Q: How does an antibody grip a surface where negatively charged glutamates lie among hydrophobic side chains, next to a strand whose backbone offers hydrogen bonds? That is the problem at this site on a plasmid stabilization protein from Coriobacteriales.

The target: MAYAVELTEYAESFLLDNVTSERVLERIERSVEMLAEYPEAGPSYNPDYAAARPPFPCRYLPLSDTPFTLYYLTDDEAQLVTVFDIEWTAGDPRARFTFV

The starting Fv: VH: QVQLKQSGPGLVQPSQSLSITCTVSGFPLTTDDVHWVRQSPGKGLEWLGVINSRNKISYNTPFTSRLSINKDNSKSQVFFKMNSLQSNDTAIYYCARALSWSKGGFDYWGQGTLVTVSA VL: DILLTQSPVILSVSPGERVSFSCRASQSVSKRLHWYQQRTNGSPRLLIKYAFFSVSGIPSRFSGSGSGTDFTLSINSVESEDIADYYCQQVQSSSPTFGAGTKLELK

In silico complex, binder last:
């Protein structure tokens, strides 16, 4: 059963501010849609990564044909995936999770 | 393939109710939103409301008191009802899909239902 | 509500000409502005999303630009199949609004 997917305003704003290629946008869109079918596709983010500790348990999905990584969480009760951050895969870890 | 099919044309007497059924295929109503928009010569394209993938409903403010949107996920049907029609409610009424996760616009539209409110 | 003002009301052009459609918002909508085409007796068709991304299947002659309050849809070489009405839509607010449209016609 497919999950609903949401992007937070922060994640959507990152996408609009930083994605300039239609192909990259389509790749992100397909990946978000894939998470609806496979919410556990991304590995669990290490909660003890000191350089960029997440505000809550989450998963990530590097998009290998783009410069971006999606950060998301799942709620099995609500059947919902929330993409709450998108960041440069090779970027400074301190840029992650700055929406707080 | 994504499709939205609407019930047929309507002739409505003043002060009566309008009912339109939008039957969708190619996507589940549990993952995407269905919006309602009308198009009239006087006001052009006018957003009426939405029922989202989690059954949350929002109406455009002028219509809040007379508009009701519901859906049946298992039948892939969205139901639009508007009460107390007047002649200025004469318009083409559309249902349209938007992806729940994105404000990326209405990417698929129904064929439209012409609603005429007779004098 | 956010008011979208489209200009001009009518564009009359010859095939092969470049044309531009203007949409101005009463307040910033960032890049949350979409463009639709509507042919006679047809439903609206999404052309450009987020001001500048073409939807899959849309001819490359269509392009969009702008951010904030001023937006442009362009056709770099008009074809006869492009005869239609064109609408902009903002989705910045919880209540989306549309412009009044610009009609494209051939001379």
């Amino acid at each position: 059963m497919a999950y609903a997917v949401e992007l937070t305003e922060y994640a959507e704003s990152f996408l609009l501010d930083n994605v300039t290629s239609e192909r990259v946008l389509e790749r992100i869109e397909r990946s978000v849609e894939m998470l609806a079918e496979y919410p556990e596709a991304g590995p669990s983010y290490n909660p003890d990564y000191a350089a960029a500790r997440p505000p809550f348990p989450c998963r990530y999905l590097p998009l290998s044909d783009t410069p971006f990584t999606l950060y998301y969480l799942t709620d099995d009760e609500a059947q919902l995936v929330t993409v709450f951050d998108i960041e440069w895969t090779a970027g400074d870890p301190r840029a992650r999770f700055t929406f707080v | 393939q994504v499709q939205l099919k609407q019930s047929g044309p309507g002739l409505v007497q003043p002060s009566q109710s309008l009912s339109i059924t939008c039957t969708v295929s190619g996507f589940p109503l549990t993952t995407d939103d269905v919006h309602w928009v009308r198009q009239s010569p006087g006001k052009g394209l006018e957003w009426l409301g939405v029922i989202n993938s989690r059954n949350k409903i929002s109406y455009n403010t002028p219509f809040t008191s007379r508009l009701s949107i519901n859906k049946d996920n298992s039948k892939s049907q969205v139901f639009f009802k508007m009460n107390s029609l007047q002649s200025n409610d004469t318009a083409i009424y559309y249902c349209a899909r938007a992806l729940s996760w994105s404000k990326g616009g209405f990417d698929y539209w129904g064929q439209g239902t012409l609603v005429t409110v007779s004098a | 509500d956010i008011l979208l003002t489209q200009s001009p009301v009518i564009l009359s052009v010859s095939p092969g000409e470049r044309v531009s459609f203007s949409c101005r918002a009463s307040q910033s909508v960032s890049k949350r502005l979409h463009w639709y085409q509507q042919r006679t007796n047809g439903s609206p068709r999404l052309l450009i999303k987020y001001a500048f991304f073409s939807v899959s299947g849309i001819p490359s002659r269509f392009s969009g630009s702008g951010s904030g309050t001023d937006f442009t849809l362009s056709i770099n070489s008009v074809e006869s199949e492009d005869i239609a009405d064109y609408y902009c839509q903002q989705v910045q607010s919880s209540s989306p609004t549309f412009g009044a449209g610009t009609k494209l016609e051939l001379k």

A: It has to cover the nonpolar patches while finding partners for the polar groups it buries. All structures and binding changes here are computed predictions, not experimental observations. H: and L: mark the antibody's heavy and light chains, target residues have no prefix, and numbering is sequential along each chain. The parent is the best design so far.

Q: What does H:S100M + L:R32M do?

A: H:S100 grazes V5, while L:R32 forms a salt bridge with E12, hydrogen-bonds to S13 and rests against L16. The variant ranks far worse. It has no reliable modelled pose, so the loss of the arginine's network is only a plausible cause, and the other mutation may contribute.

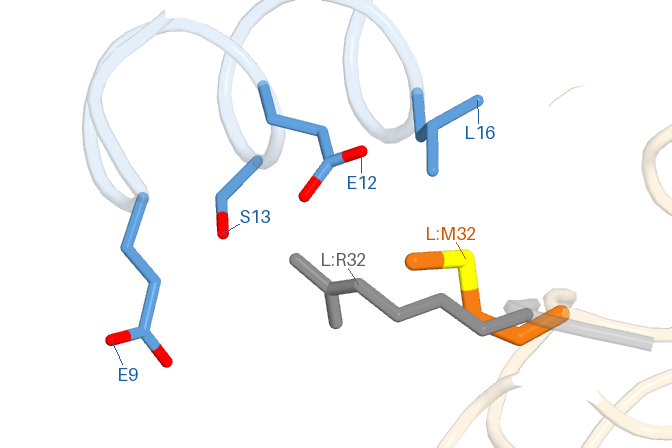
L:R32M, with the old side chain gray, the new one orange, and target residues E9, E12, S13 and L16 blue. The close-ups each come from a single predicted structure, whose polar contacts are dashed; the description keeps to bonds found in a majority of the models.

Q: And H:W101F?

A: This CDR-H3 tryptophan lies against V5, E6, L7, E29 and V32, and its backbone pairs with that of V5. Predicted binding is essentially unchanged. Phenylalanine covers the same residues plus E33 but loses the backbone bond, and nearby contacts shift. A smaller ring seems adequate, though the parent stays.

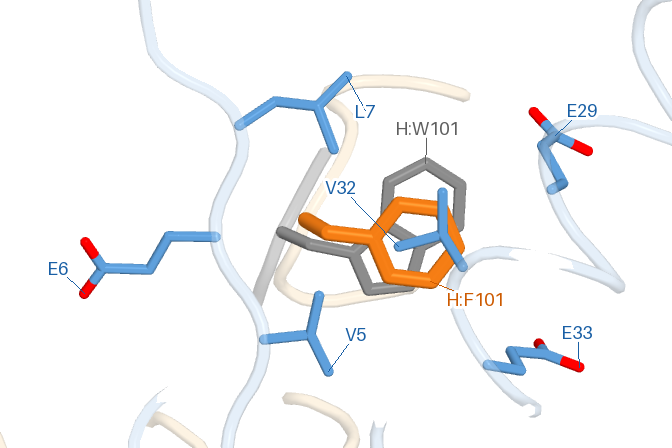
H:W101F among V5, E6, L7, E29, V32 and E33.

Q: What about H:S100T + H:S102Y?

A: These CDR-H3 serines only brush V5 and E12, respectively. The pair is predicted to strengthen binding and is carried forward. H:Y102 hydrogen-bonds to E29, while H:T100 lightly touches V5 and E6. Tyrosine's longer reach to a carboxylate may explain the gain, but neither mutation is tested alone.

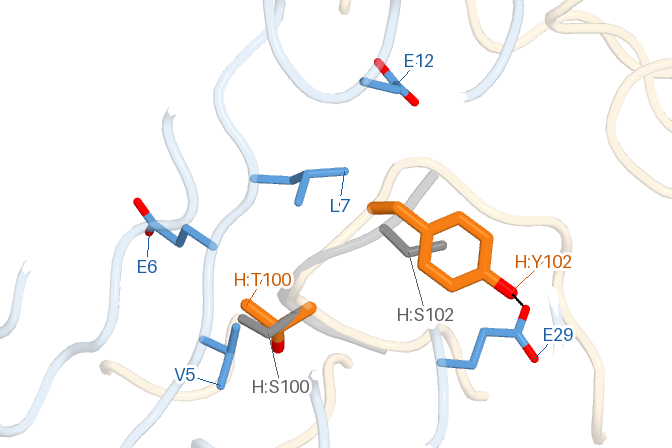
H:S100T + H:S102Y with V5, E6, L7, E12 and E29.

Q: How does H:L99R fare?

A: The leucine, also in CDR-H3, makes marginal contact with E33. This variant ranks about level with the parent and is not kept. Arginine does form a salt bridge with E33, but the cost of stripping water from both charges may cancel the benefit.

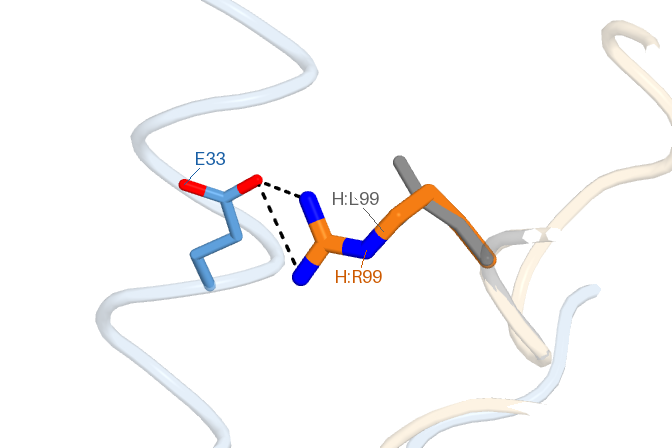
H:L99R beside E33.

Q: What happens with H:Y102L + L:R32S?

A: The tyrosine bonds to E29, and the arginine engages E12, S13 and L16. Replacing both is expected to reduce affinity. Leucine settles against E12 instead, and serine has no lasting contact. Two glutamates each lose a polar partner, which probably accounts for the decline.

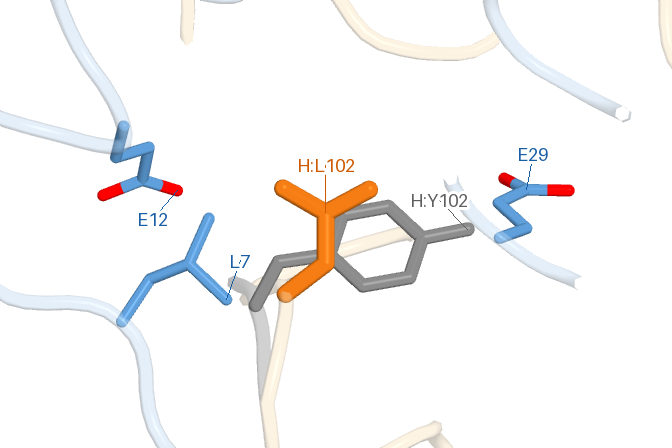
H:Y102L with L7, E12 and E29.

Q: And H:T31F + L:K31F?

A: H:T31 in CDR-H1 skims A2 and Y3, and L:K31 in CDR-L1 hydrogen-bonds to the L16 backbone. The variant ranks far worse, with no dependable pose to inspect. A phenyl ring cannot supply lysine's bond, and either ring might crowd the interface.

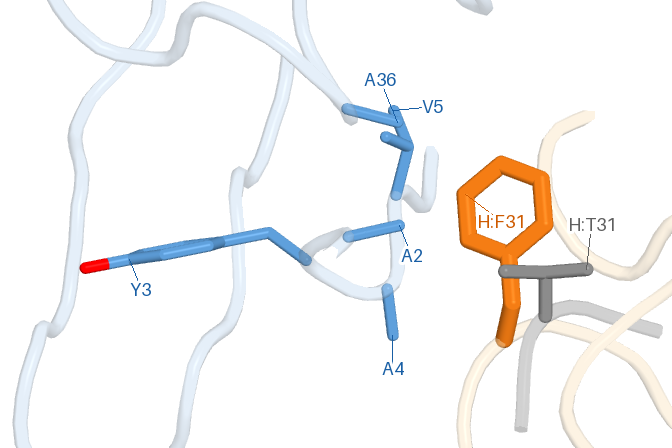
H:T31F near A2, Y3, A4, V5 and A36.

Q: What of H:I57L + H:L99K + H:W101Y?

A: H:I57 in CDR-H2 has no stable contact, and H:L99 grazes E33. In this parent, H:W101 covers its patch and pairs with the backbones of both V5 and L7. The combination is predicted to strengthen binding greatly and becomes the parent. H:K99 forms a salt bridge with E33. H:Y101 keeps both backbone bonds and most of the packing, and also hydrogen-bonds to E33. H:L57 stays out of contact. Giving E33 both a charge and a hydroxyl plausibly helps, although the contributions cannot be separated.

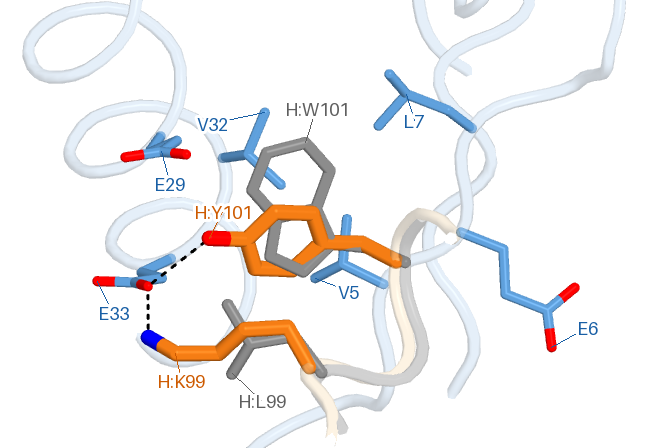
H:L99K + H:W101Y with V5, E6, L7, E29, V32 and E33.

Q: What does H:T30S + L:F53R + L:S56F do?

A: H:T30 brushes A4 and L:S56 brushes E26, whereas L:F53 in CDR-L2 lies across V19, S21, E22 and L25. Expected affinity is sharply reduced. H:S30 still grazes A4, and L:F56 finds no steady partner. L:R53 gains salt bridges with E22 and E29 but packs only against L25. This suggests that charge pairing may not repay the loss of broad ring contact.

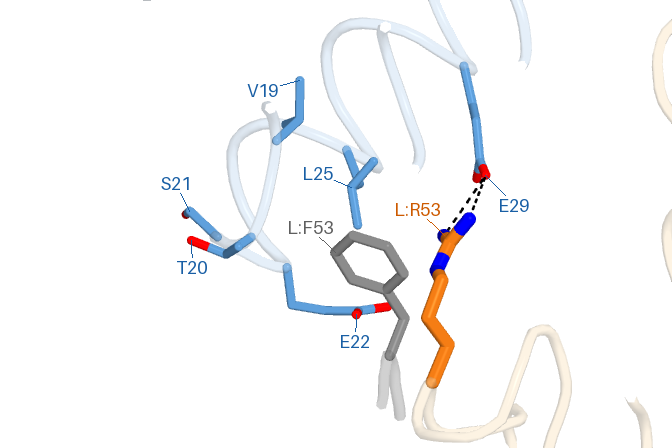
L:F53R with V19, T20, S21, E22, L25 and E29.

Q: And H:Y101K + L:R32N?

A: H:Y101 spans the strand from V5 to L7 and the helix at V32 and E33, while L:R32 holds E12, S13 and L16. The variant ranks far worse. No trustworthy pose emerges, perhaps because two well-connected side chains disappear together.

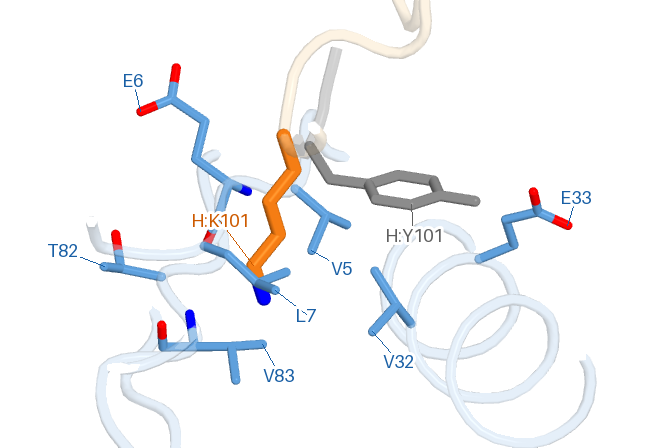
H:Y101K, laid onto the parent's pose, with V5, E6, L7, V32 and E33.

Q: How about H:Y101L + L:S56A?

A: That replaces the same tyrosine and the serine that skims E26. The pair is predicted to weaken binding greatly. Leucine retains only L7 and V32, losing the backbone bonds and the bond to E33. Alanine has no steady contact, though L:F53 picks up T20. Since the serine touches so little, the likely lesson is that hydrophobicity alone cannot replace the ring.

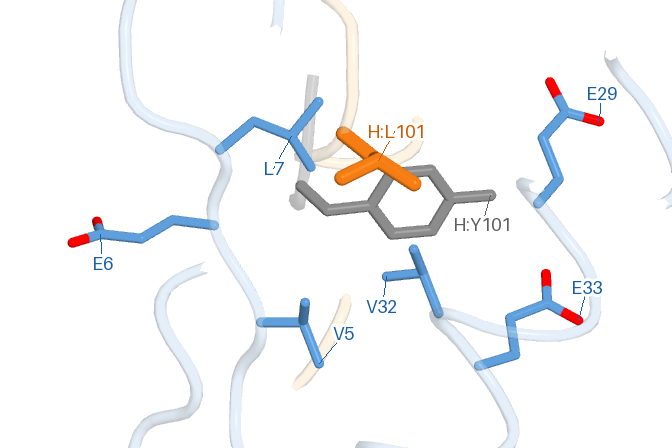
H:Y101L among V5, E6, L7, E29, V32 and E33.

Q: What comes of H:Y102E + L:F52M + L:F53I?

A: H:Y102 leans on and bonds to E29, L:F52 touches T20, and L:F53 covers V19, S21, E22 and L25. This ranks far worse, and its pose is too uncertain to read. A glutamate near E29 could be repelled, and removing both light-chain rings could loosen the packing.

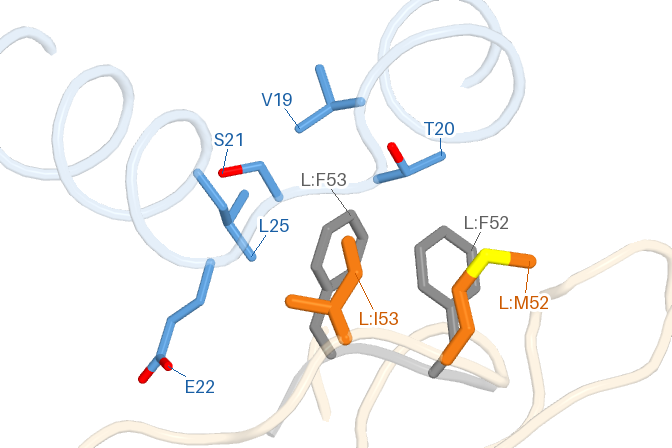
L:F52M + L:F53I with V19, T20, S21, E22 and L25.

Q: And H:K56N?

A: This CDR-H2 lysine has no persistent target contact. Predicted binding hardly moves, and the parent stays. Asparagine makes no contact either, so the charge here appears dispensable.

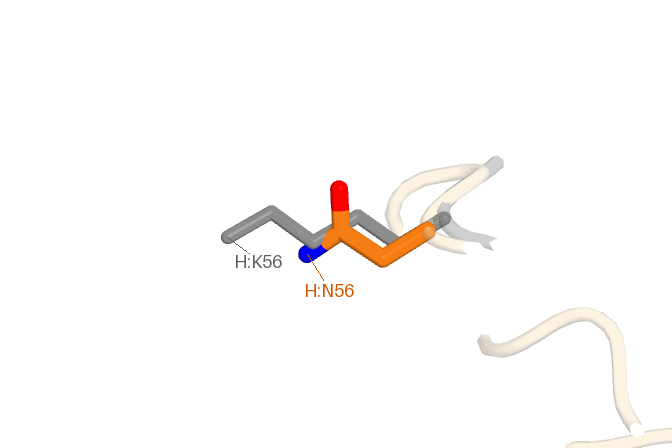
H:K56N, with no target residue close enough to draw.

Q: What about H:G105V?

A: The glycine sits in CDR-H3 without a steady target contact. The mutation is expected to enhance affinity and joins the parent. Valine does not engage the target either, but its neighbours shift. H:T100 gains a hydrogen bond to the V5 backbone and H:K103 meets E12, while H:Y101 gives up its contacts with E6 and L7, including the L7 backbone bond. Valine may restrict the loop to a useful shape, though the contacts alone do not explain the gain.

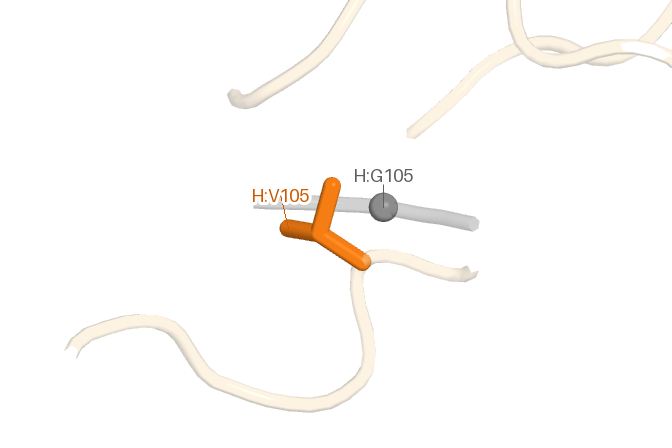
H:G105V, with no target residue within drawing range.

Q: How does H:T30S + H:T100I + L:Y50I fare?

A: H:T30 grazes A4, H:T100 bonds to the V5 backbone, and L:Y50 in CDR-L2 bonds to E12 while resting on L16. Predicted binding weakens greatly. H:S30 still grazes A4. The isoleucines find packing, H:I100 with V5 and E6 and L:I50 with L16, but both hydrogen bonds vanish. H:Y101 also loses V5 while regaining L7, and H:K103 leaves E12. The missing hydroxyls probably help align the interface.

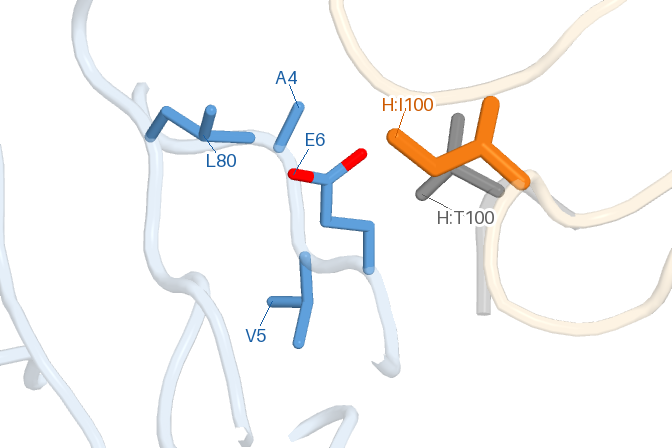
H:T100I with A4, V5, E6 and L80.

Q: And H:L57T + L:V55E?

A: Neither residue, in CDR-H2 and CDR-L2 respectively, holds a target contact. The variant ranks about the same and is not kept. The replacements also stay clear, and H:K103 loses its contact with E12. An added negative charge seems tolerable away from the contact surface.

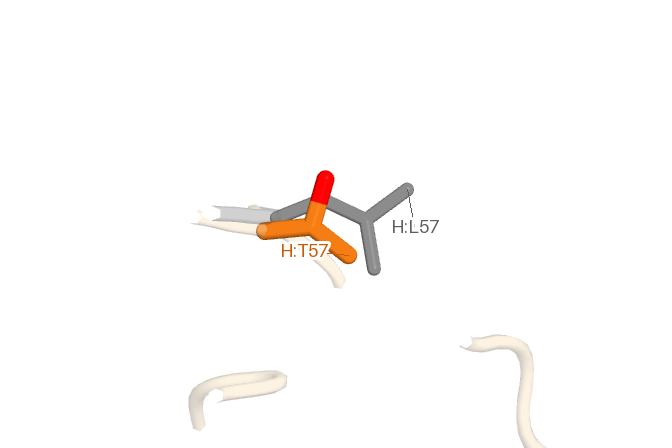
H:L57T, with no target residue near enough to show.

Q: What does H:N52K do?

A: This CDR-H2 asparagine has no stable partner on the target. Expected affinity is about unchanged, so the parent remains. Lysine finds no partner either, although L:F52 picks up T20. Extra positive charge apparently does little without a carboxylate in reach.

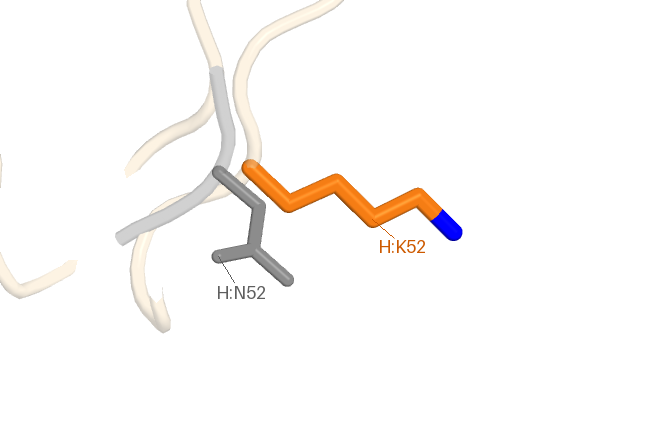
H:N52K, with no target residue close enough to appear.

Q: And H:T31L + L:F53N?

A: H:T31 rests against A2, and L:F53 against V19, E22 and L25. The variant ranks far worse. Leucine adds contact with Y3, but asparagine keeps only L25. Uncovering the patch beneath the ring is a likely cause, though a cost from the bulkier H:L31 cannot be excluded.

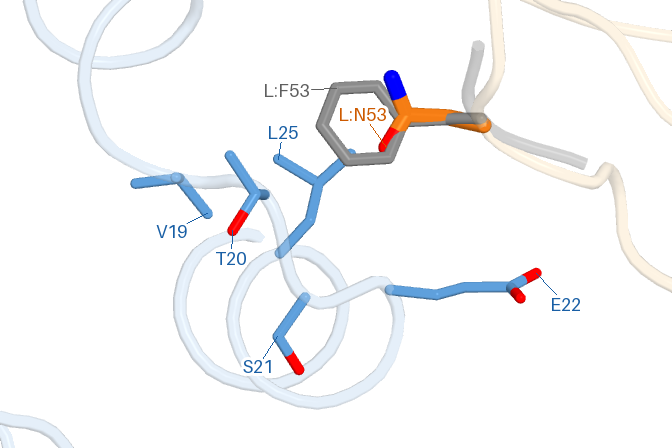
L:F53N with V19, T20, S21, E22 and L25.

Q: Which design comes out best overall?

A: The one carrying H:I57L + H:L99K + H:S100T + H:W101Y + H:S102Y + H:G105V, with the light chain unchanged. It ranks far better than the start, and its interface is predicted with confidence.

Its sequence: VH: QVQLKQSGPGLVQPSQSLSITCTVSGFPLTTDDVHWVRQSPGKGLEWLGVINSRNKLSYNTPFTSRLSINKDNSKSQVFFKMNSLQSNDTAIYYCARAKTYYKGVFDYWGQGTLVTVSA VL: DILLTQSPVILSVSPGERVSFSCRASQSVSKRLHWYQQRTNGSPRLLIKYAFFSVSGIPSRFSGSGSGTDFTLSINSVESEDIADYYCQQVQSSSPTFGAGTKLELK

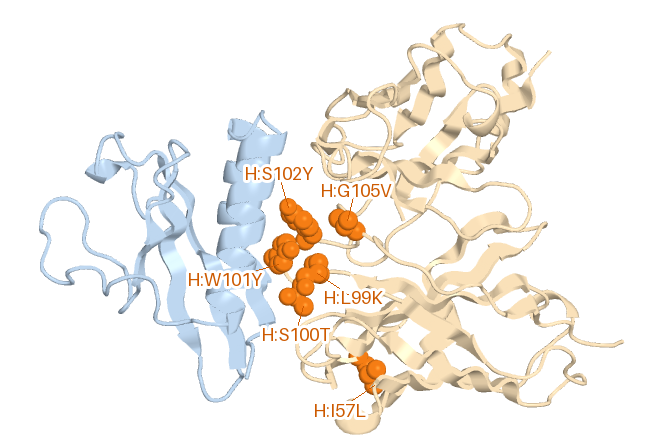
The whole final complex, with the target pale blue, the binder pale orange and side chains that differ from the start as orange spheres.

Q: So what does this target want from a binder?

A: The predictions favor an aromatic ring at H:101, lying between V5 and V32 with its backbone paired to the strand. Around it they favor well-placed polar partners: H:K99 and the H:Y101 hydroxyl for E33, H:Y102 for E29, and H:T100 for the V5 backbone, with H:V105 perhaps shaping the loop. On the light chain, they favor keeping L:R32 and L:Y50 at E12 and L16, L:K31 at the L16 backbone, and the L:F53 ring over V19 and L25. H:R54, L:K49 and L:S54 also partner E6, E29 and E22, respectively, but no variant tests them.

The predictions argue against trading the contacting rings for aliphatic, charged or small polar side chains, and against removing the glutamates' hydrogen-bond donors, although that evidence comes from combined mutations. Added positive charge alone brings no predicted gain, so the favored designs match the charges while preserving the aromatic packing.